# A helical minibinder against a putative gamma-glutamylcyclotransferase

The starting design was an 82-residue helical minibinder that laid its third helix across a putative gamma-glutamylcyclotransferase from Bacteroidota. All structures and binding effects described here were computed, not measured.

Target, possibly one domain of the full protein: MHYLFSYGTLQDPEIQEQLFGRKMKAEPDVLLGYELSSQKAYGQYPQITKSQNADAKIEGVALELSEEELERADNYEGPEYTRISVRLKSGKPAWAYVAK

Starting binder: SLLNILRTMIKILDILKARNATLEVMEIFSETLKEAFEGVMDGLEEEGASEDVLKEAKRLYDNTKRDAVLYFYSTLRALEQQ

Co-folded model of the target and the binder:
């Protein structure tokens, strides 16, 4: 089982139902040391970047996914995103998507 | 009976083929869409397109990509429930 930190559309229960076949139990959590970037030339969806600001944080949810469900999330995010390993404020090791 | 067993095995094989074809089509579609989008963006940037035009192109790509993935997985789930 894996945790995925979601700060975007995967928080939506309707999208979860379509992608995973179930609505997920979302656990509120925080990703420290990152910030949202809305200043990318292309972005409709939030992108995250590592921040030099010690107080930077992103609020979201931790989703518990099987390996198959994580593969579906990879397909949903597409080839321009990649997963990185992070540790959430709760102490959970998790994946987060960042732009390549 | 043997005939019923064969019919059941053929049905299972057809479901597995559809599942594999659906996943393969999704992979090809996603890569083809990404390549097309990159070409569109390169062309728009070379022509001096405004930031608003580039943002709209990205919005259309992101929406199309994500809707297609949701559609493919919804279709796969429906096939698996048959």
């Amino acid at each position: 089982m894996h945790y995925l930190f979601s700060y975007g559309t995967l928080q939506d229960p309707e999208i979860q139902e379509q992608l995973f076949g179930r609505k997920m139990k979302a656990e509120p959590d925080v990703l420290l040391g990152y910030e949202l970037s809305s200043q990318k030339a292309y972005g409709q969806y939030p992108q995250i970047t590592k921040s030099q600001n010690a107080d930077a944080k992103i609020e979201g949810v931790a989703l518990e996914l099987s390996e198959e469900e994580l593969e579906r999330a990879d397909n949903y995010e597409g080839p321009e995103y990649t997963r990185i390993s992070v540790r959430l404020k709760s102490g959970k090791p998790a994946w987060a998507y960042v732009a390549k | 009976s043997l005939l019923n067993i064969l019919r059941t095995m053929i049905k299972i094989l057809d479901i597995l083929k559809a599942r594999n074809a659906t996943l393969e089509v999704m992979e090809i579609f996603s890569e083809t869409l990404k390549e097309a989008f990159e070409g569109v963006m390169d062309g728009l940037e070379e022509e001096g397109a405004s930031e608003d035009v580039l943002k709209e192109a990205k919005r259309l790509y992101d929406n199309t990509k994500r809707d297609a993935v949701l559609y493919f997985y919804s279709t796969l789930r429906a096939l698996e429930q048959q």

Binder K58, Y61, D62 and N63, early in helix 3, lay against the target surface around Y42, Y45 and E80. In the middle of the helix, binder K65, R66 and V69 met the target stretch from N75 to E80. Farther along, binder L70, Y73 and R77 reached the target segment from I15 to G21. Helices 1 and 2 added scattered contacts. Each step below was compared with the best design up to that point, called the parent sequence.

## The edge of helix 2

Step 1, E45→R in helix 2, was predicted to be harmless but brought no gain, so the parent sequence stayed. The glutamate had formed a hydrogen bond with target Y42, whereas the arginine found no lasting partner. Some contacts shifted elsewhere, and the even result suggested that the original bond was dispensable.

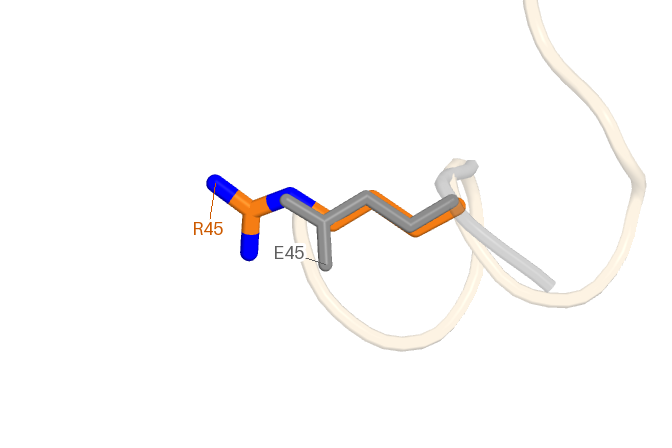
Close-up of E45→R with the old binder laid onto the new pose, the old side chain gray and the new one orange; target residues are blue in close-ups, but none is near enough to be drawn here. Dashes in these pictures mark polar contacts in a single prediction; the description keeps to bonds found in a majority of the models.

## The middle of helix 3

In step 2, R66→I was predicted to be very harmful and was dropped. The arginine had rested against target Y45 and Y76 and formed a salt bridge with target E77. The variant could not be placed reliably on the target. A short, branched hydrocarbon probably could not replace a side chain that both lay along aromatic rings and delivered a charge.

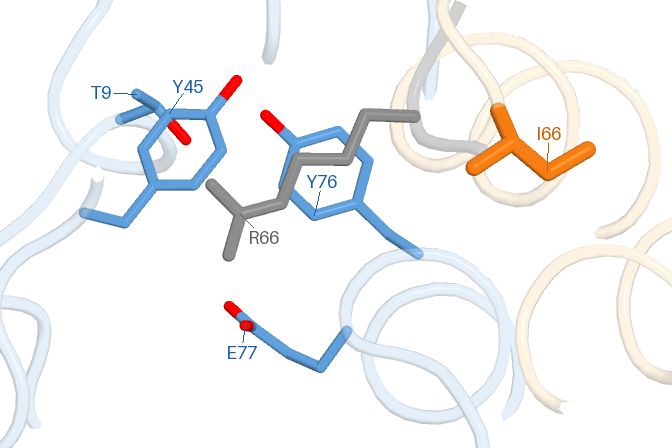
R66→I, with the variant laid onto the earlier design's pose, beside target T9, Y45, Y76 and E77.

Step 3 made V69→F, one turn along the helix, and the predicted effect was harmful. Valine had fitted against target N75 and Y76. With phenylalanine the binding arrangement became uncertain, perhaps because the ring needed more room than this spot offered. Valine stayed.

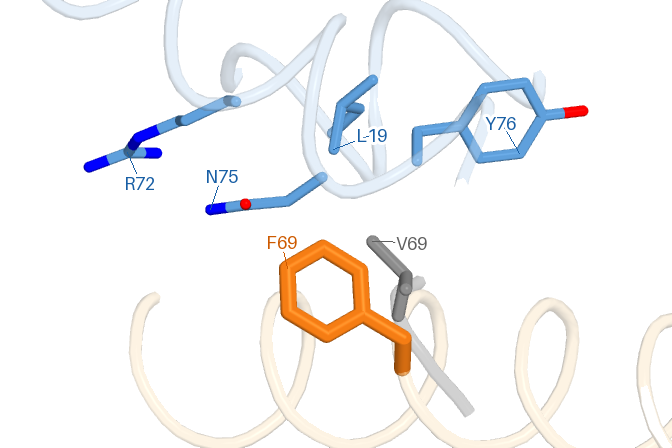
V69→F with target L19, R72, N75 and Y76.

K65→R, in step 4, was predicted to be very helpful. Lysine had hydrogen-bonded to the backbone of target E77, touched target G78 and formed a salt bridge with target E80. Arginine instead bonded to the backbone of target N75, Y76 and E77. Its flat guanidinium group can donate hydrogen bonds in several directions, which suits a run of backbone carbonyls. That fit apparently outweighed the loss of the salt bridge and of the contacts between binder Y61 and target E80. This variant became the parent sequence.

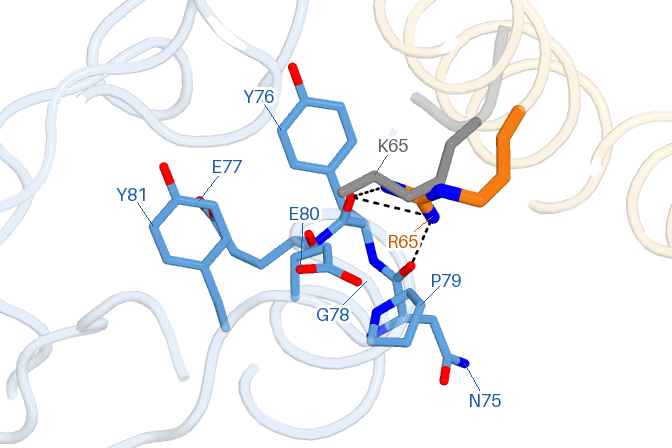
K65→R with target N75, Y76, E77, G78, P79, E80 and Y81.

## The rim and the center of the interface

Step 5 introduced K55→N early in helix 3, a mutation predicted to be harmful. Lysine had only grazed target Y42 and G43, and asparagine grazed Y42 alone. Far along the helix, binder R77 lost its hydrogen bond to the backbone of target Q18. These small differences did not clearly explain the result. The parent sequence was unchanged.

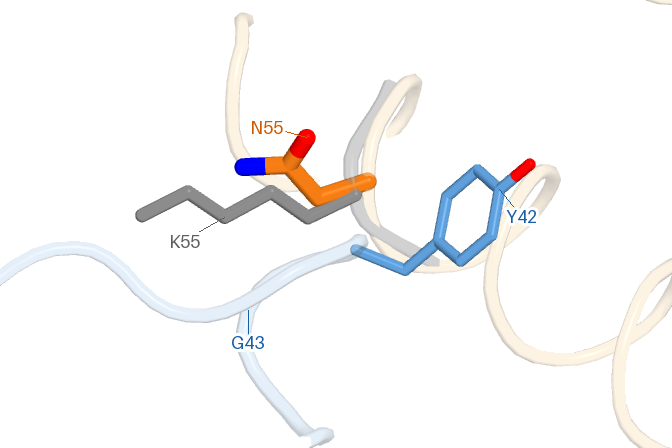
K55→N with target Y42 and G43.

For R66→L in step 6, the predicted effect was very harmful. In this parent sequence, the arginine hydrogen-bonded to target T9 in addition to its contacts with target Y45, Y76 and E77. Leucine can supply neither a side-chain hydrogen bond nor a charge, which may be why no dependable model of the complex emerged. Arginine was retained.

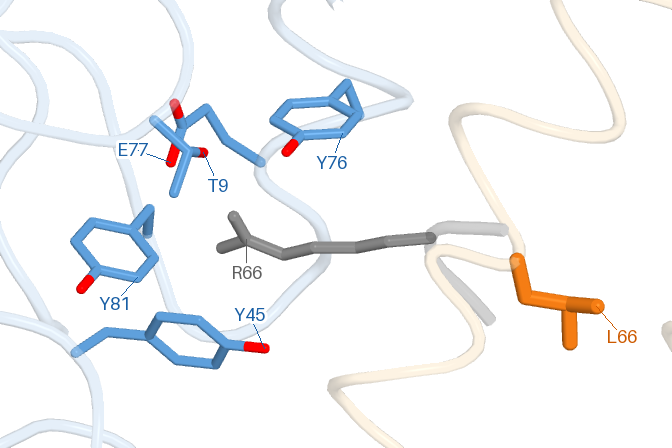
R66→L, with the variant laid onto the earlier design's pose, beside target T9, Y45, Y76, E77 and Y81.

Step 7, L70→Y in helix 3, was predicted to be very harmful and was discarded. Leucine had nestled among target I15, Q18, L19 and Y76, a largely nonpolar patch. The tyrosine variant had no well-defined position on the target. Its longer, rigid side chain and polar hydroxyl probably fitted poorly where a compact aliphatic group had sat.

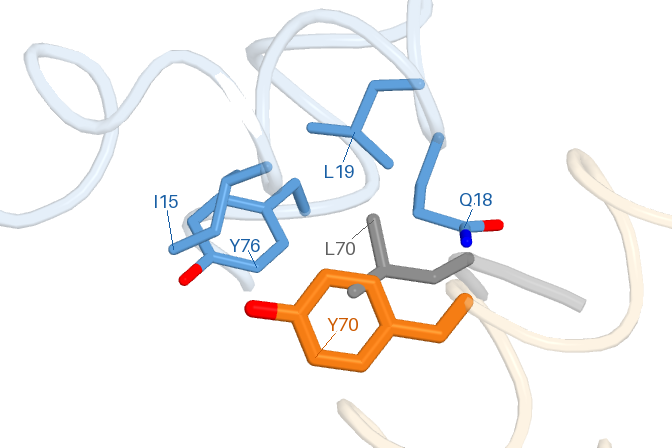
L70→Y with target I15, Q18, L19 and Y76.

Step 8 combined I10→R in helix 1 with K55→N in helix 3, and the pair was predicted to be helpful. Neither side chain at binder position 10 made a steady contact with the target, and N55 again only brushed target Y42, so the contacts did not explain the gain. Because K55→N alone had set the same parent sequence back, the comparison pointed to I10→R, although its effect without N55 was not tested. Both mutations were carried forward.

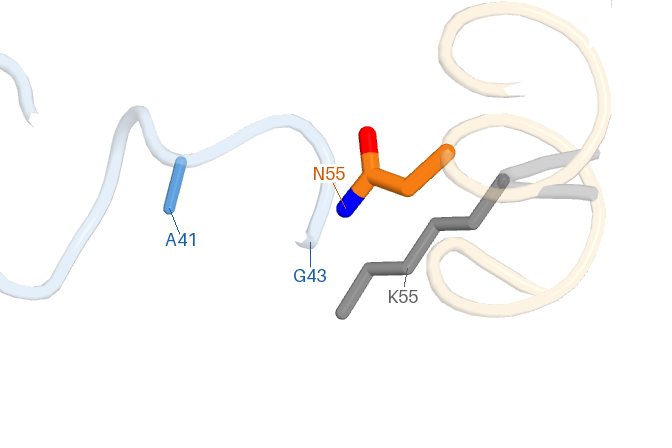
K55→N with target A41 and G43.

## The helix 3 face around target Y45, N75 and Y76

In step 9, R66→F was predicted to be very harmful. Phenylalanine still lay against target Y45 and Y76, but the hydrogen bond to target T9 and the salt bridge with target E77 were gone, and binder V69 lost touch with target N75. Covering the tyrosines was apparently not enough, and the mutation was not kept.

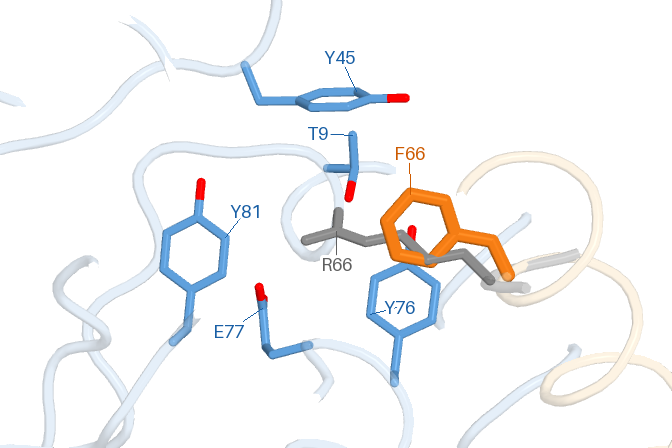
R66→F with target T9, Y45, Y76, E77 and Y81.

Step 10 placed Y73→D later in helix 3, with a very harmful predicted effect. Tyrosine had leaned on target L19 and R72 while hydrogen-bonding to target N75. Aspartate kept only the L19 contact and formed no salt bridge with target R72, despite their opposite charges. It was probably too short to span the surface that the ring had covered. Tyrosine remained.

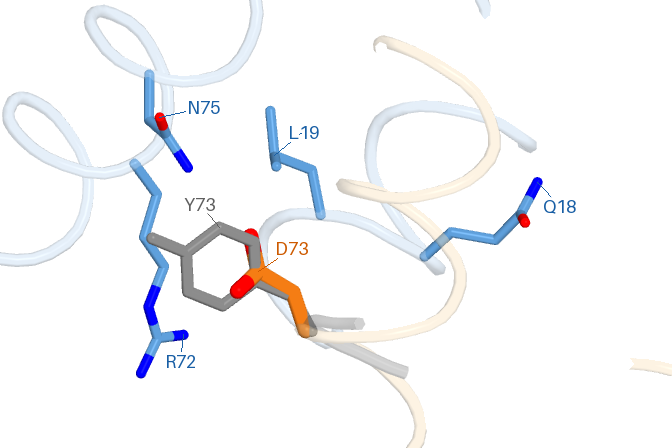
Y73→D with target Q18, L19, R72 and N75.

R66→A, the mutation in step 11, was predicted to be harmful and was set aside. Alanine touched only target Y76, and neighboring binder R65 lost its bond to the backbone of target E77. The penalty was nevertheless smaller than for isoleucine, leucine or phenylalanine. Those larger nonpolar groups may have added a cost of their own by crowding polar target atoms without bonding to them.

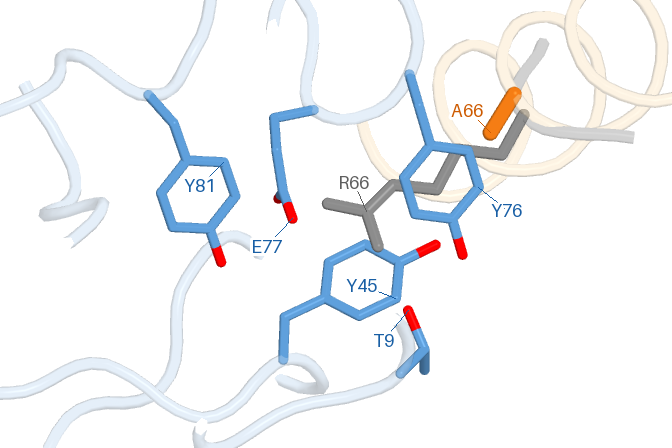
R66→A with target T9, Y45, Y76, E77 and Y81.

Step 12 tested Y73→W, which was predicted to be harmful. Tryptophan preserved the contacts with target L19 and R72 and the hydrogen bond to target N75, consistent with a milder loss than aspartate had caused. Nearby, binder S74 lost its bond to the backbone of target Q18, while binder R77 gained one to the backbone of target L19. The larger ring may have nudged this end of the helix, though the contacts left the cause unclear. The parent sequence kept tyrosine.

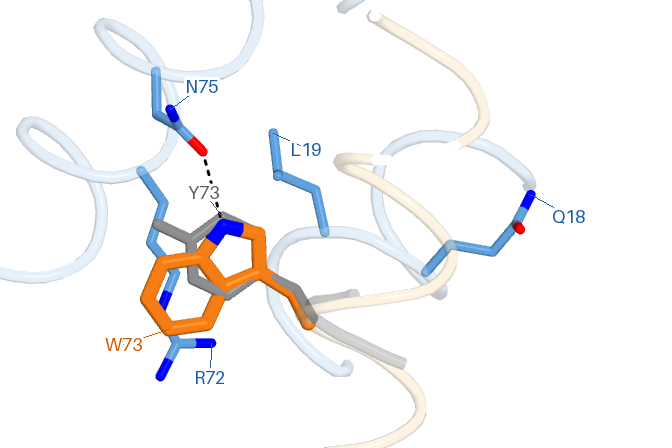
Y73→W with target Q18, L19, R72 and N75.

Step 13 reversed a charge with R66→E, and the predicted effect was harmful. Glutamate kept only the contact with target Y76 and could not pair with the similarly charged target E77. Binder N63 lost a hydrogen bond to target Q44, while binder K58 gained a salt bridge with target E80. Like alanine, glutamate cost less than the bulky nonpolar replacements, so charge alone seemed not to govern this position. Arginine stayed.

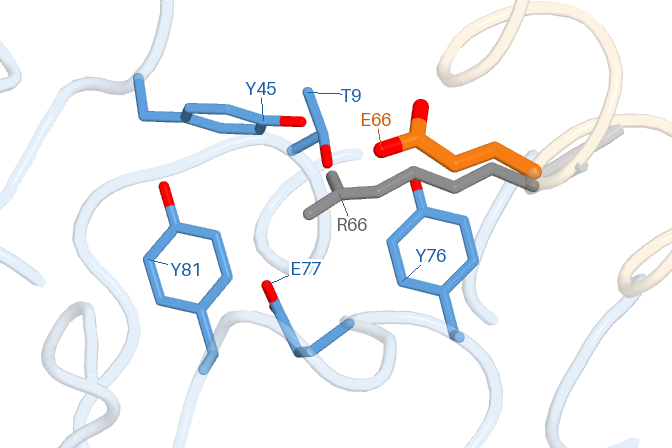
R66→E with target T9, Y45, Y76, E77 and Y81.

In step 14, R65→K restored the starting residue and was predicted to be very harmful. Lysine bonded to the backbone of target Y76 and E77 but not to that of target N75. Since both side chains are positive, this result and step 4 suggested that the shape and hydrogen-bonding reach of arginine were what mattered. R65 was retained.

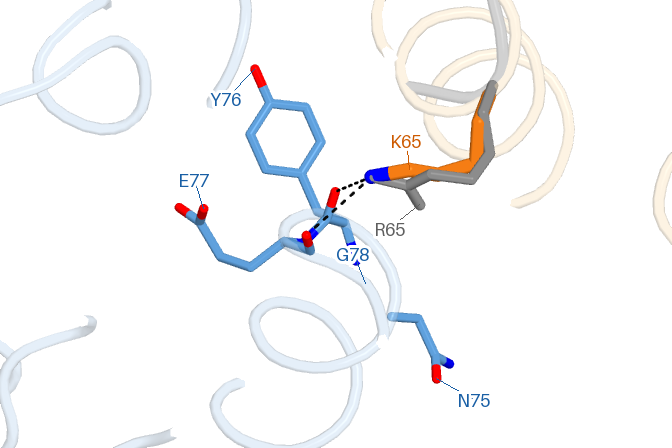
R65→K with target N75, Y76, E77 and G78.

N63→M, in step 15, was predicted to be harmless, leaving the design about level with the parent sequence. Asparagine had hydrogen-bonded to target Q44 and Y45, whereas methionine simply rested against Q44. Binder R66 also lost its bond to target T9. Either these bonds contributed little or the new packing made up for them. The mutation was not carried forward.

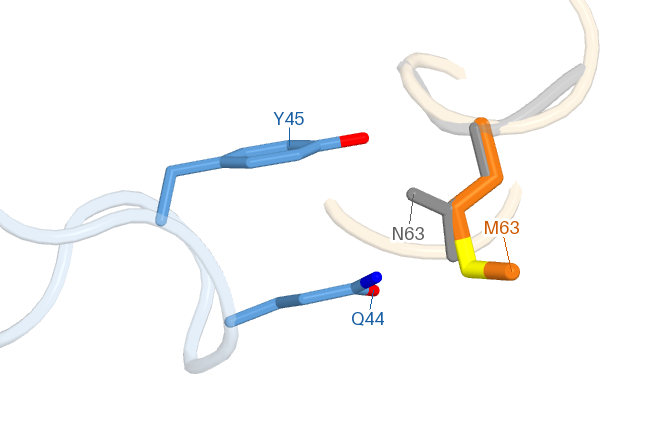
N63→M with target Q44 and Y45.

Step 16 paired R65→F with V69→F, a combination predicted to be very harmful. Binder R65 had bonded to the target backbone from N75 to E77, with binder V69 seated against target N75 and Y76. The variant could not be positioned with confidence and was dropped. Lost hydrogen bonds and crowding by the rings were both plausible causes, but the share of each mutation could not be separated.

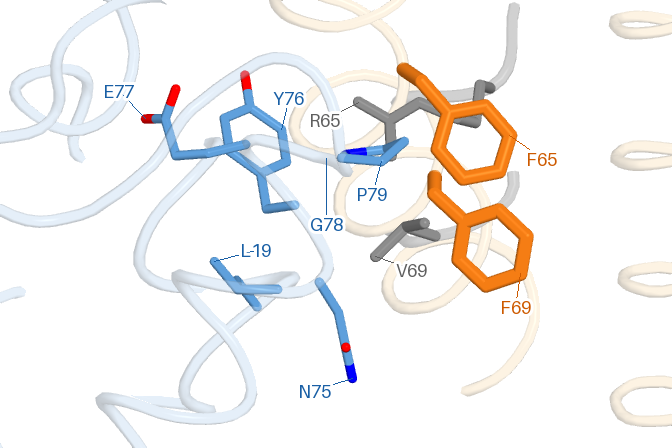
R65→F and V69→F, with the variant laid onto the earlier design's pose, beside target L19, N75, Y76, E77, G78 and P79.

## Helix 3 beside target F20 and G21

Step 17 made R77→I, which was predicted to be helpful. Arginine had bonded to the backbone of target E17 and Q18 and touched target G21, but it also sat near the positive charge of target R72. Isoleucine settled against target F20 and G21 without that repulsion. Binder S74 now lay against target Q18 and bonded to it backbone to backbone, although binder E80 came near the like-charged target E68. Nonpolar packing and relief of the repulsion from target R72 probably outweighed the lost bonds. The variant became the parent sequence.

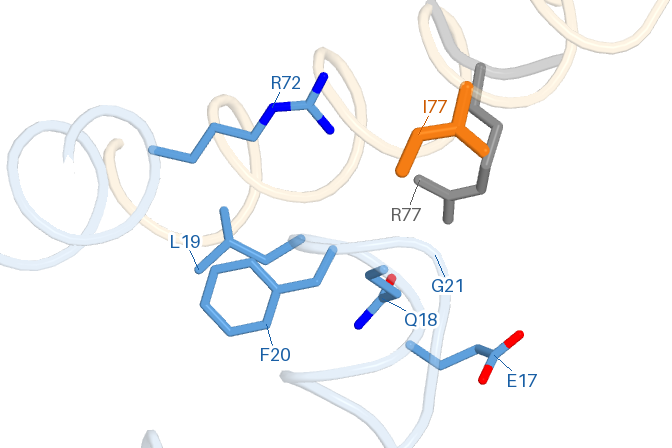
R77→I with target E17, Q18, L19, F20, G21 and R72.

## The interface as a whole

The best design of the series carried I10→R, K55→N, K65→R and R77→I. It was predicted to be far better than the starting design, and its interface was modelled with confidence.

Final binder: SLLNILRTMRKILDILKARNATLEVMEIFSETLKEAFEGVMDGLEEEGASEDVLNEAKRLYDNTRRDAVLYFYSTLIALEQQ

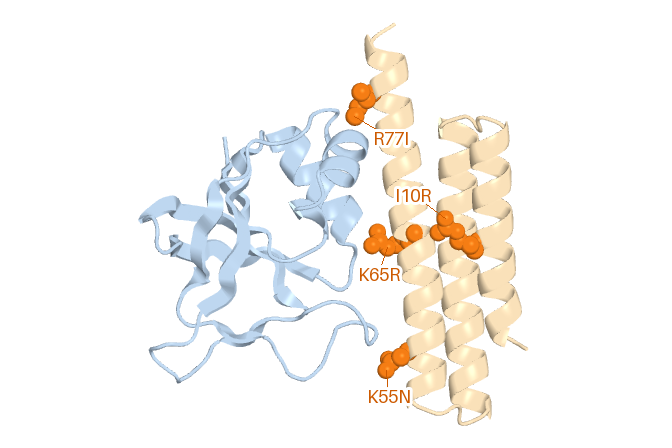
The whole final complex, with the target pale blue, the binder pale orange and the side chains that differ from the start shown as orange spheres.

The predictions favored an interface carried by binder positions 65, 66, 69, 70 and 73, along one face of helix 3. Arginine was preferred at 65, where it bonded to the target backbone around N75 and Y76, and at 66, where it lay against target Y45 and Y76 and paired with target E77. Beyond these, the models favored a small valine at 69, leucine at 70 in the nonpolar patch, and tyrosine at 73 for both packing and a hydrogen bond. At binder position 77, isoleucine was preferred to a positive residue near target R72.

Binder positions 45 and 63 tolerated the replacements tried, while asparagine at 55 was favored only alongside arginine at 10. The predictions argued against lysine at 65, against larger aromatic side chains at 69, 70 and 73, and against a short acidic residue at 73. They also disfavored every replacement tried at 66, most strongly the bulky nonpolar ones.